# Reading a minibinder's interface with the antitoxin HicB

The starting design was a 68-residue helical minibinder that lay with helices 2 and 4 against the bacterial antitoxin HicB.

Target sequence: MNIAYSYTVEPQPEGGYLVQFVDLEEAFTEGETLEQAAFLAAEVLTGVLALRLERGEDVPPPSPAEGRPVAVPDAPVQAALLVRFAQQGKPLSELARAMGTSWPAAQRLTRPGNPTLKQLERAAAALGKRLVLALE

Starting binder: DSEIERILARMLEALEERDFKTVVRLARKASKQPERLLDFLREQIERFPGKAQTVAQVQYQMTERALQ

In silico complex, binder last:
């Protein structure tokens, strides 16, 4: 699964570019240039996703981009979302048991953080998945 | 000093009216004085619930990261 969310970019009459994420209503920002708008898009995406994850709120998977620009959140958010989406609504106690770890340790993997690569591999295996890393 | 306070007053009005697009635009302008903006946003995070709190908190985090 690719953690990349699409957004619309709209030039404003007073100058600047409004960014609005398709899947996340509270994820919007504005940049003075297209380059700044793209940078701020990634920043606001990370912030909104991090807040939803910390609050235990639902995070929809990305809808098809359909030619729109995409942004990728910071790695801690990506890791949390990969675990969250692979869980498919199963309880954290099931993940913790499958990993042989505590419930709080399993919970930390579904929230933005800095797990080790070995911890992410263990979580993936417990969820019947294989961790694949890419630099794009 | 009086320009930043005028911008922040307008941001407060926009938050109260749930005009979040204006809040973000004004935060960009206020970011030229990031410490004052951070203090203002911290106050609003404690004051507002719901989406207004989210907008303020995200702007706080973005401003704080830019100082790093």
């Amino acid at each position: 699964m690719n953690i990349a969310y699409s957004y619309t970019v709209e030039p404003q009459p007073e100058g600047g570019y409004l960014v609005q994420f398709v899947d996340l209503e509270e994820a919007f920002t504005e940049g003075e240039t297209l380059e700044q708008a793209a940078f701020l898009a990634a920043e606001v995406l990370t912030g909104v996703l991090a807040l939803r994850l910390e609050r235990g709120e639902d995070v929809p998977p990305p809808s098809p981009a359909e030619g729109r620009p995409v942004a990728v959140p910071d790695a801690p958010v990506q890791a949390a979302l990969l675990v969250r989406f692979a869980q498919q609504g199963k309880p954290l106690s099931e993940l913790a048991r499958a990993m042989g770890t505590s419930w709080p340790a399993a919970q930390r993997l579904t929230r933005p953080g800095n797990p080790t690569l070995k911890q992410l591999e263990r979580a993936a295996a417990a969820l019947g998945k294989r961790l694949v890393l890419a630099l794009e | 000093d009086s320009e930043i306070e005028r911008i922040l007053a307008r941001m407060l009005e926009a938050l109260e009216e749930r005009d979040f697009k204006t809040v973000v635009r004004l935060a960009r302008k206020a970011s030229k004085q990031p410490e004052r903006l951070l203090d203002f946003l911290r106050e609003q995070i404690e004051r507002f619930p719901g989406k207004a709190q989210t907008v303020a908190q995200v702007q706080y985090q973005m401003t704080e990261r830019a100082l790093q």

Structures and outcomes alike were computed, so every verdict is a prediction from a modeled interface score, not a measurement.

Helix 2 covered HicB's strands, with F20 and V24 against target F28, and R25 salt-bridged to target E14 and E30. Helix 4 laid Q57, V58 and M62 along the target's helical surface, while R65 paired with target E43 and D74. Each mutant was built from and compared with the baseline, the best design up to that point. Residues belong to the binder unless marked as the target's.

## The charged contacts and the rim

R28Q/Q53V was far inferior by the score. R28 had only grazed target E30 and Q36, and Q53 had brushed target R55. The mutant could not be placed reliably, and such light contacts do not explain so large a drop.

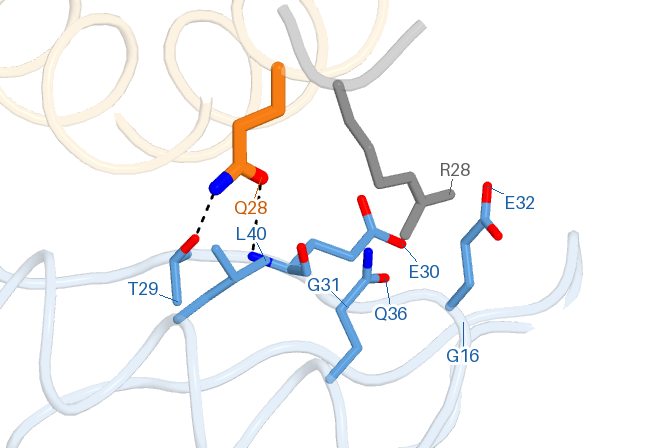
R28Q near target E30, Q36 and L40, with the old side chain gray, the new one orange and target residues blue. Here and below, any dashes link polar atoms that lie close in one sampled model; the description keeps to bonds found in a majority of the models.

K51N/R65H also scored as far inferior, with no dependable binding geometry. K51 had scarcely reached target E25, whereas R65 had bridged target E43 and D74. Histidine is shorter and mostly neutral, making lost charge pairing the likelier cause.

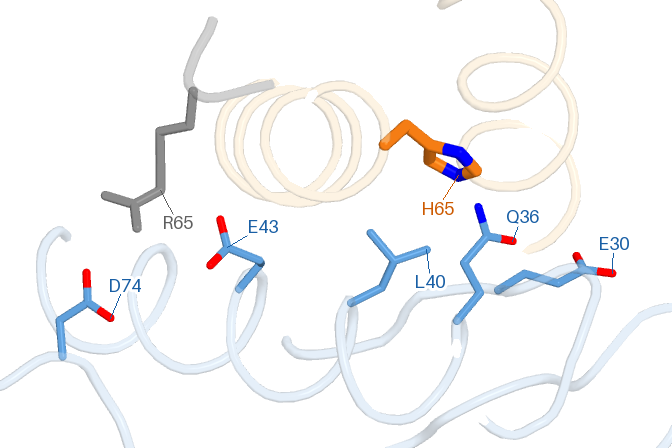
R65H overlaid on the earlier pose, near target E43 and D74.

R28V/Q61F/R65I came out far inferior, and its placement was uncertain. Q61 had only skimmed target G47. Isoleucine cannot replace the salt bridges of R65, which may have mattered, although the other changes could share the blame.

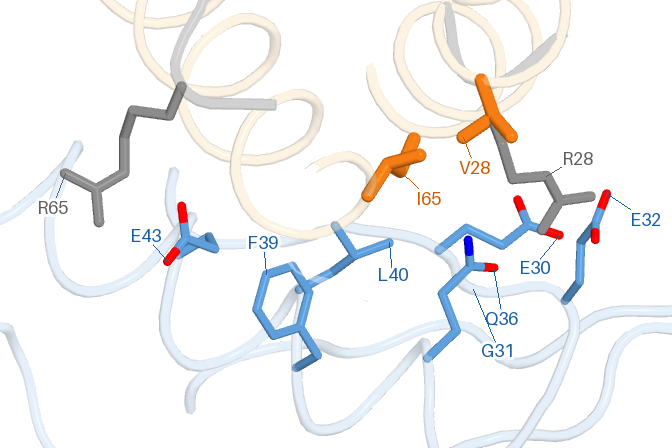
R28V and R65I overlaid on the earlier pose, near target E30, L40 and E43.

R25K/R28E/K51G was far inferior to the baseline and yielded no trustworthy complex. Lysine kept the charge that R25 had offered target E14 and E30, but not arginine's broad hydrogen-bonding tip. Glutamate at 28 may also have repelled target E30, and glycine may have loosened helix 4.

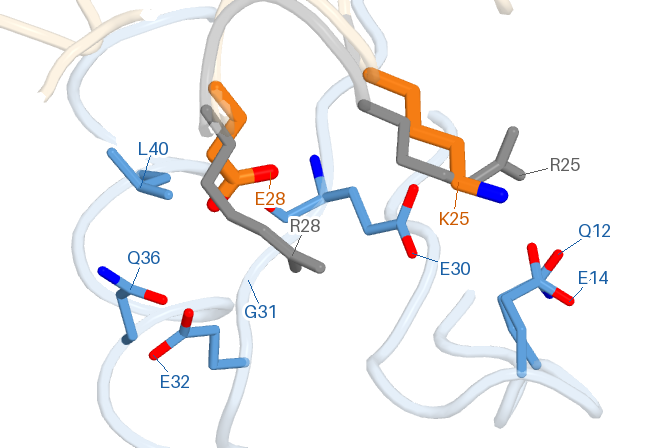
R25K and R28E overlaid on the earlier pose, near target E14 and E30.

By the score, K21S/R28E/M62A was far inferior. K21 had hydrogen-bonded to target Q12 and leaned on target L18, while M62 had covered target E43 and V44. Shortening both probably sacrificed buried surface, though the model was too uncertain to show it.

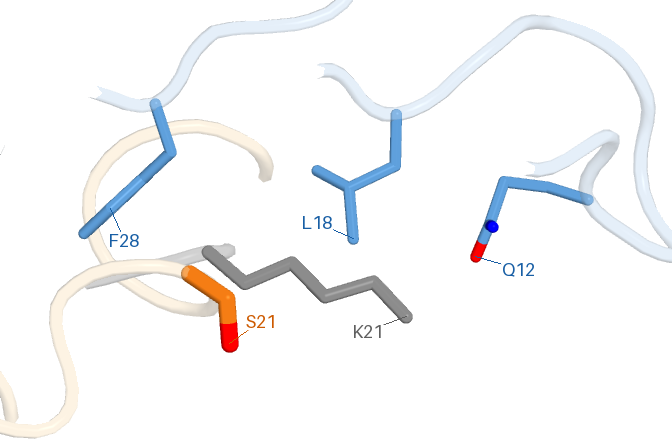
K21S beside target Q12, L18 and F28.

## Target F28 and the neighboring helical surface

R28A/L41F/V55I scored about level with the baseline and was not kept. I55 retained valine's contact with target F28 and added target E26, while M62 lost target E43. Neither A28 nor position 41, before or after, steadily touched HicB. Arginine at 28 therefore looked dispensable in this setting.

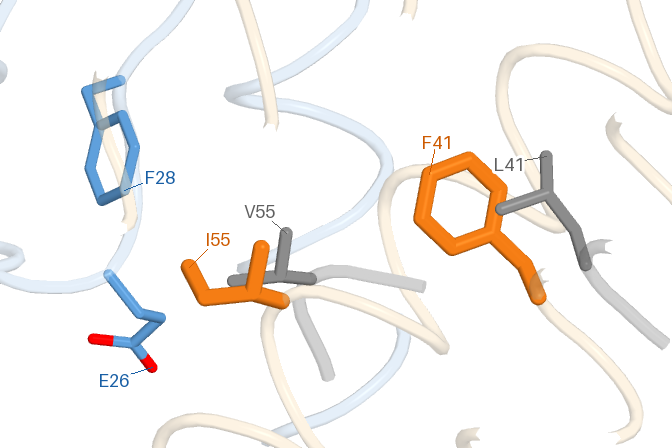
V55I and L41F, with target E26 and F28.

F20D/V24K proved far inferior by the score. F20 and V24 had both rested on target F28, with V24 also meeting target T29. No credible pose emerged, plausibly because burying charges against an aromatic ring strips away their water with too little in return.

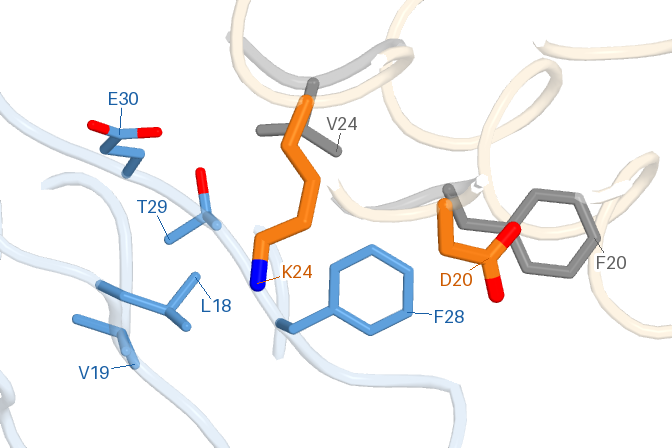
F20D and V24K overlaid on the earlier pose, near target F28 and T29.

R28Q/M62W ranked as far inferior and left the binding mode unresolved. Flexible M62 had fitted against target E43 and V44, where a rigid indole may have been too bulky. R28Q had appeared in another poor mutant, however, so tryptophan cannot be singled out.

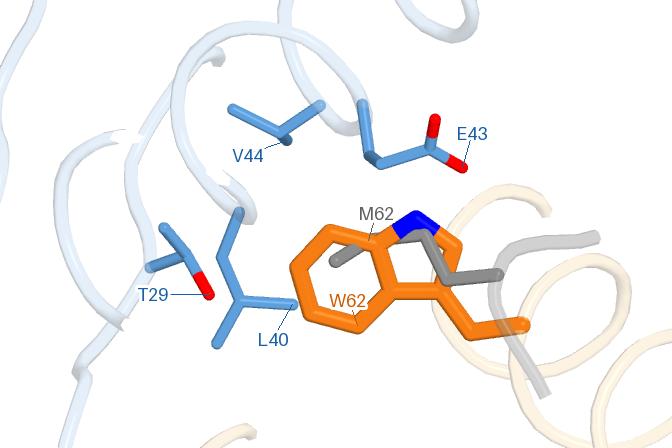
M62W beside target L40, E43 and V44.

K21Y/R28Q/V58T was far inferior too, with no reliable placement. Tyrosine replaced the lysine bonded to target Q12, and threonine put a hydroxyl where V58 had met the nonpolar target V48. Either could have been costly.

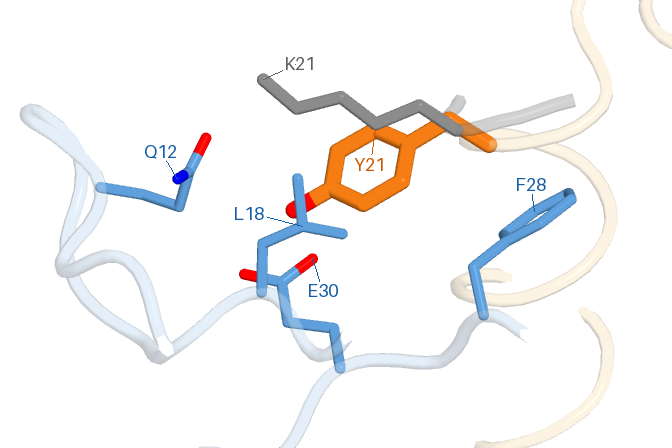
K21Y beside target Q12, L18 and F28.

## Around target R55 and E26

For V24R/Q53V/T54K, the score was far inferior and the pose doubtful. T54 had lain against target E26 and hydrogen-bonded to target R55, which a lysine might repel. Arginine at 24 also brought a long, charged side chain to valine's seat on target F28.

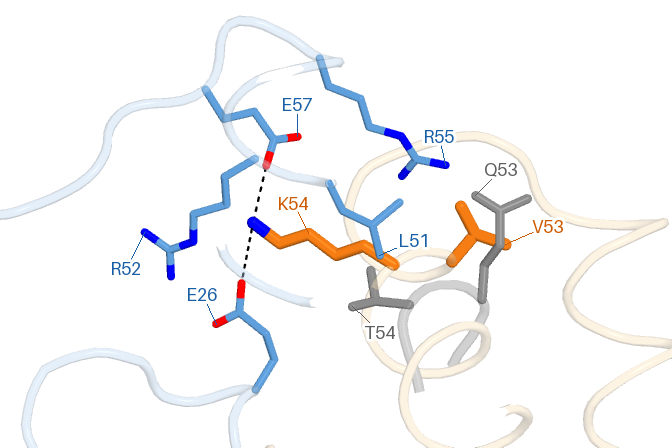
T54K and Q53V near target E26, L51 and R55.

E17K/R18E/Q53N was superior by the score and became the baseline. Where Q53 had merely brushed target R55, N53 formed a hydrogen bond, suggesting that the shorter amide was better positioned. Positions 17 and 18 made no steady target contact before or after, but their charge reversals may still have contributed.

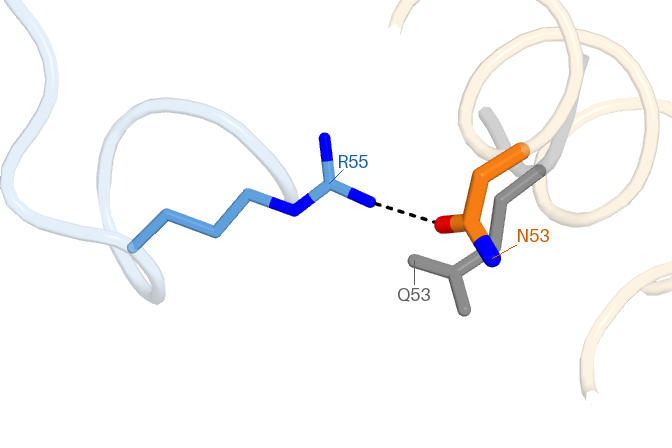
Q53N beside target R55.

V55Y/Q61T was far superior by the score, and both changes were carried forward. V55 had only grazed target F28 in this baseline, whereas Y55 packed against target E26 and F28. T61 settled onto target G47, which Q61 had skimmed. Elsewhere, R65 gained contact with target T46 and K21 left target L18. The ring plausibly filled a gap while compact threonine suited the backbone that glycine leaves exposed, but neither change was tested alone.

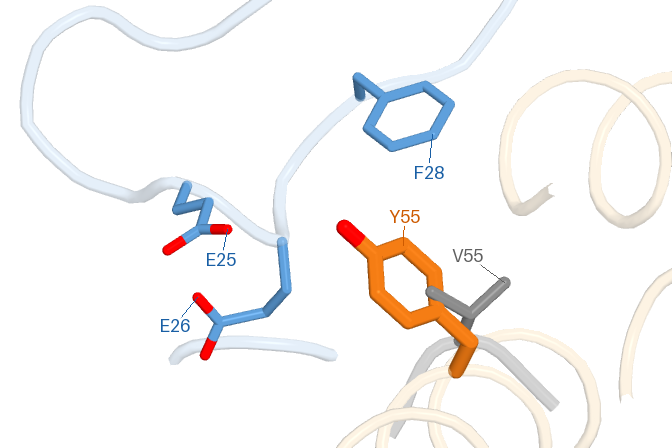
V55Y beside target E25, E26 and F28.

Against that baseline, V24A/R28K/Y55F was far inferior. A24 and F55 still met target F28 but lost target T29 and E26, respectively. R28 had by then come to rest on target L40, while K28 lay against target E30 and E32. The R25 salt bridge to target E14 also disappeared, as did contacts from M62 to target E43 and R65 to target T46. New packing by K21, K51 and M62 apparently did not compensate.

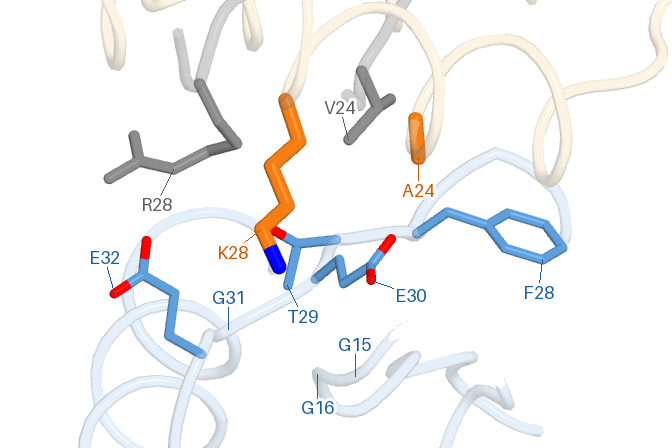
R28K and V24A near target F28, T29, E30 and E32.

K51H/Y55W scored as far inferior and could not be positioned with confidence. In the baseline, K51 formed a salt bridge with target E25, which histidine would be unlikely to sustain. Tryptophan may also have outgrown tyrosine's space beside target E26 and F28.

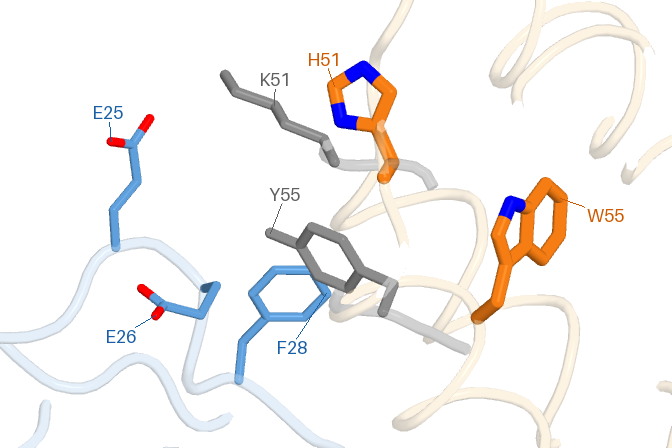
Y55W and K51H near target E25, E26 and F28.

## The strand face around target Q12

F20S/K21N was far inferior by the score. S20 still touched target F28, but offered much less surface than phenylalanine. N21 lost the hydrogen bond to target Q12 and only grazed target F28. R25 also lost target E14, and R65 lost target T46, suggesting that the effect spread across the interface.

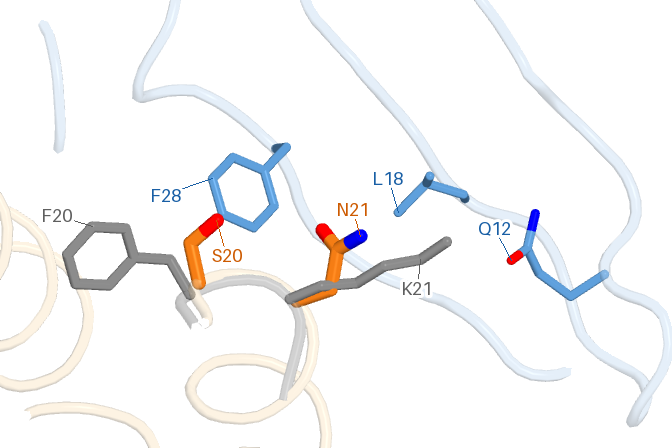
F20S and K21N beside target Q12, L18 and F28.

K21R/K51R was inferior to the baseline. R21 kept the bond to target Q12 and added salt bridges to target E14 and E30, while Q57 gained a hydrogen bond to target R55. However, R51 let go of target E25, and R65 lost its bridge to target E43. Those helix 4 pairings may have been worth more than the additions, since R25 already served the same acids as R21.

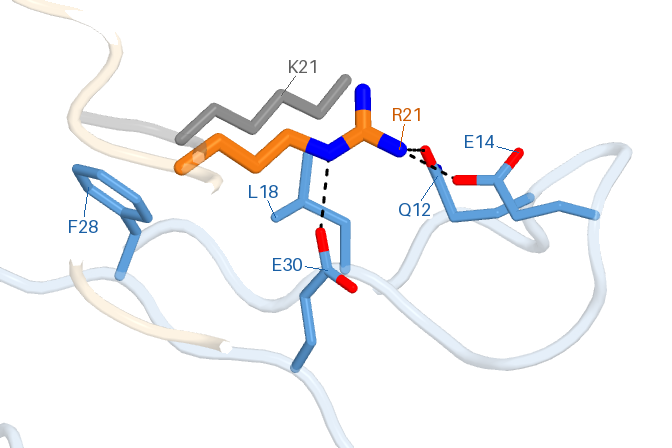
K21R near target Q12, E14 and E30.

The score put F20Q/K21V/N53W as far inferior, and no convincing complex formed in the model. The changes removed the ring against target F28 and the polar groups bonded to target Q12 and R55. Their separate costs could not be distinguished.

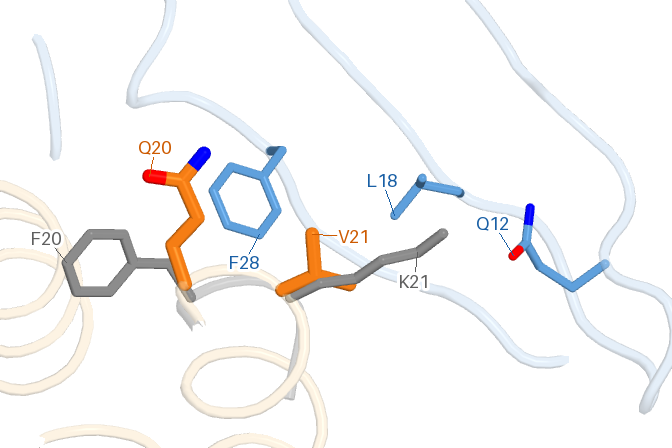
F20Q and K21V beside target Q12, L18 and F28.

K21H/R25E/R65V was far inferior by the score, with its placement unresolved. Glutamate put a negative charge where R25 had paired with target E14 and E30, and valine could not bridge target E43 and D74. Repulsion and lost pairing were likely causes, and histidine may also have missed target Q12.

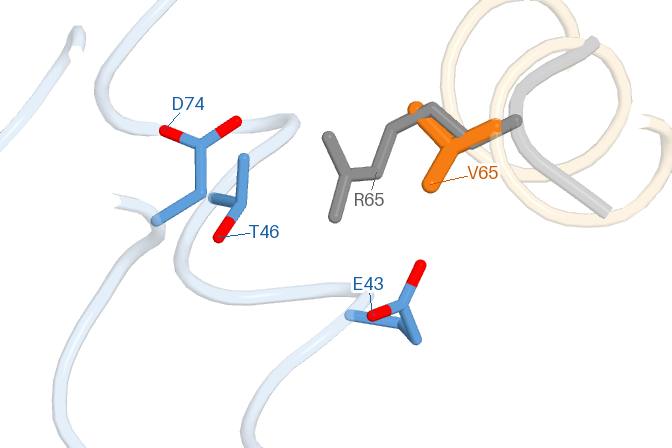
R65V overlaid on the earlier pose, near target E43, T46 and D74.

## The whole interface

The best design carried E17K/R18E/Q53N/V55Y/Q61T. It was far superior to the start by the score, and its interface was predicted with confidence.

Final binder: DSEIERILARMLEALEKEDFKTVVRLARKASKQPERLLDFLREQIERFPGKANTYAQVQYTMTERALQ

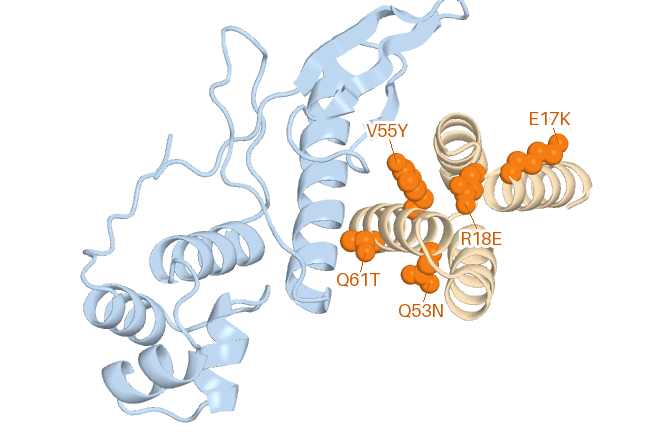
The final complex, with the target pale blue, the binder pale orange and side chains that differ from the start as orange spheres.

The predictions favored a largely nonpolar center: aromatic F20, branched V24 and Y55 around target F28, with the tyrosine also reaching target E26. Along the target's helical surface, they favored compact V58 and T61 against target V48 and G47, followed by flexible M62. Around that center, they favored R25 for target E14 and E30, K51 for target E25, and R65 for target E43 and D74. Hydrogen bonds completed the fit, from K21 to target Q12 and from the short, polar N53 and T54 to target R55.

Because every mutant combined changes, these preferences remain inferences. The predictions argued against charges at 20 and 24, acids facing target E30, tryptophan at 55 or 62, and removing arginine at 25 or 65. Even keeping the charge did not guarantee keeping the score, so a side chain's length and shape also need to suit its partner.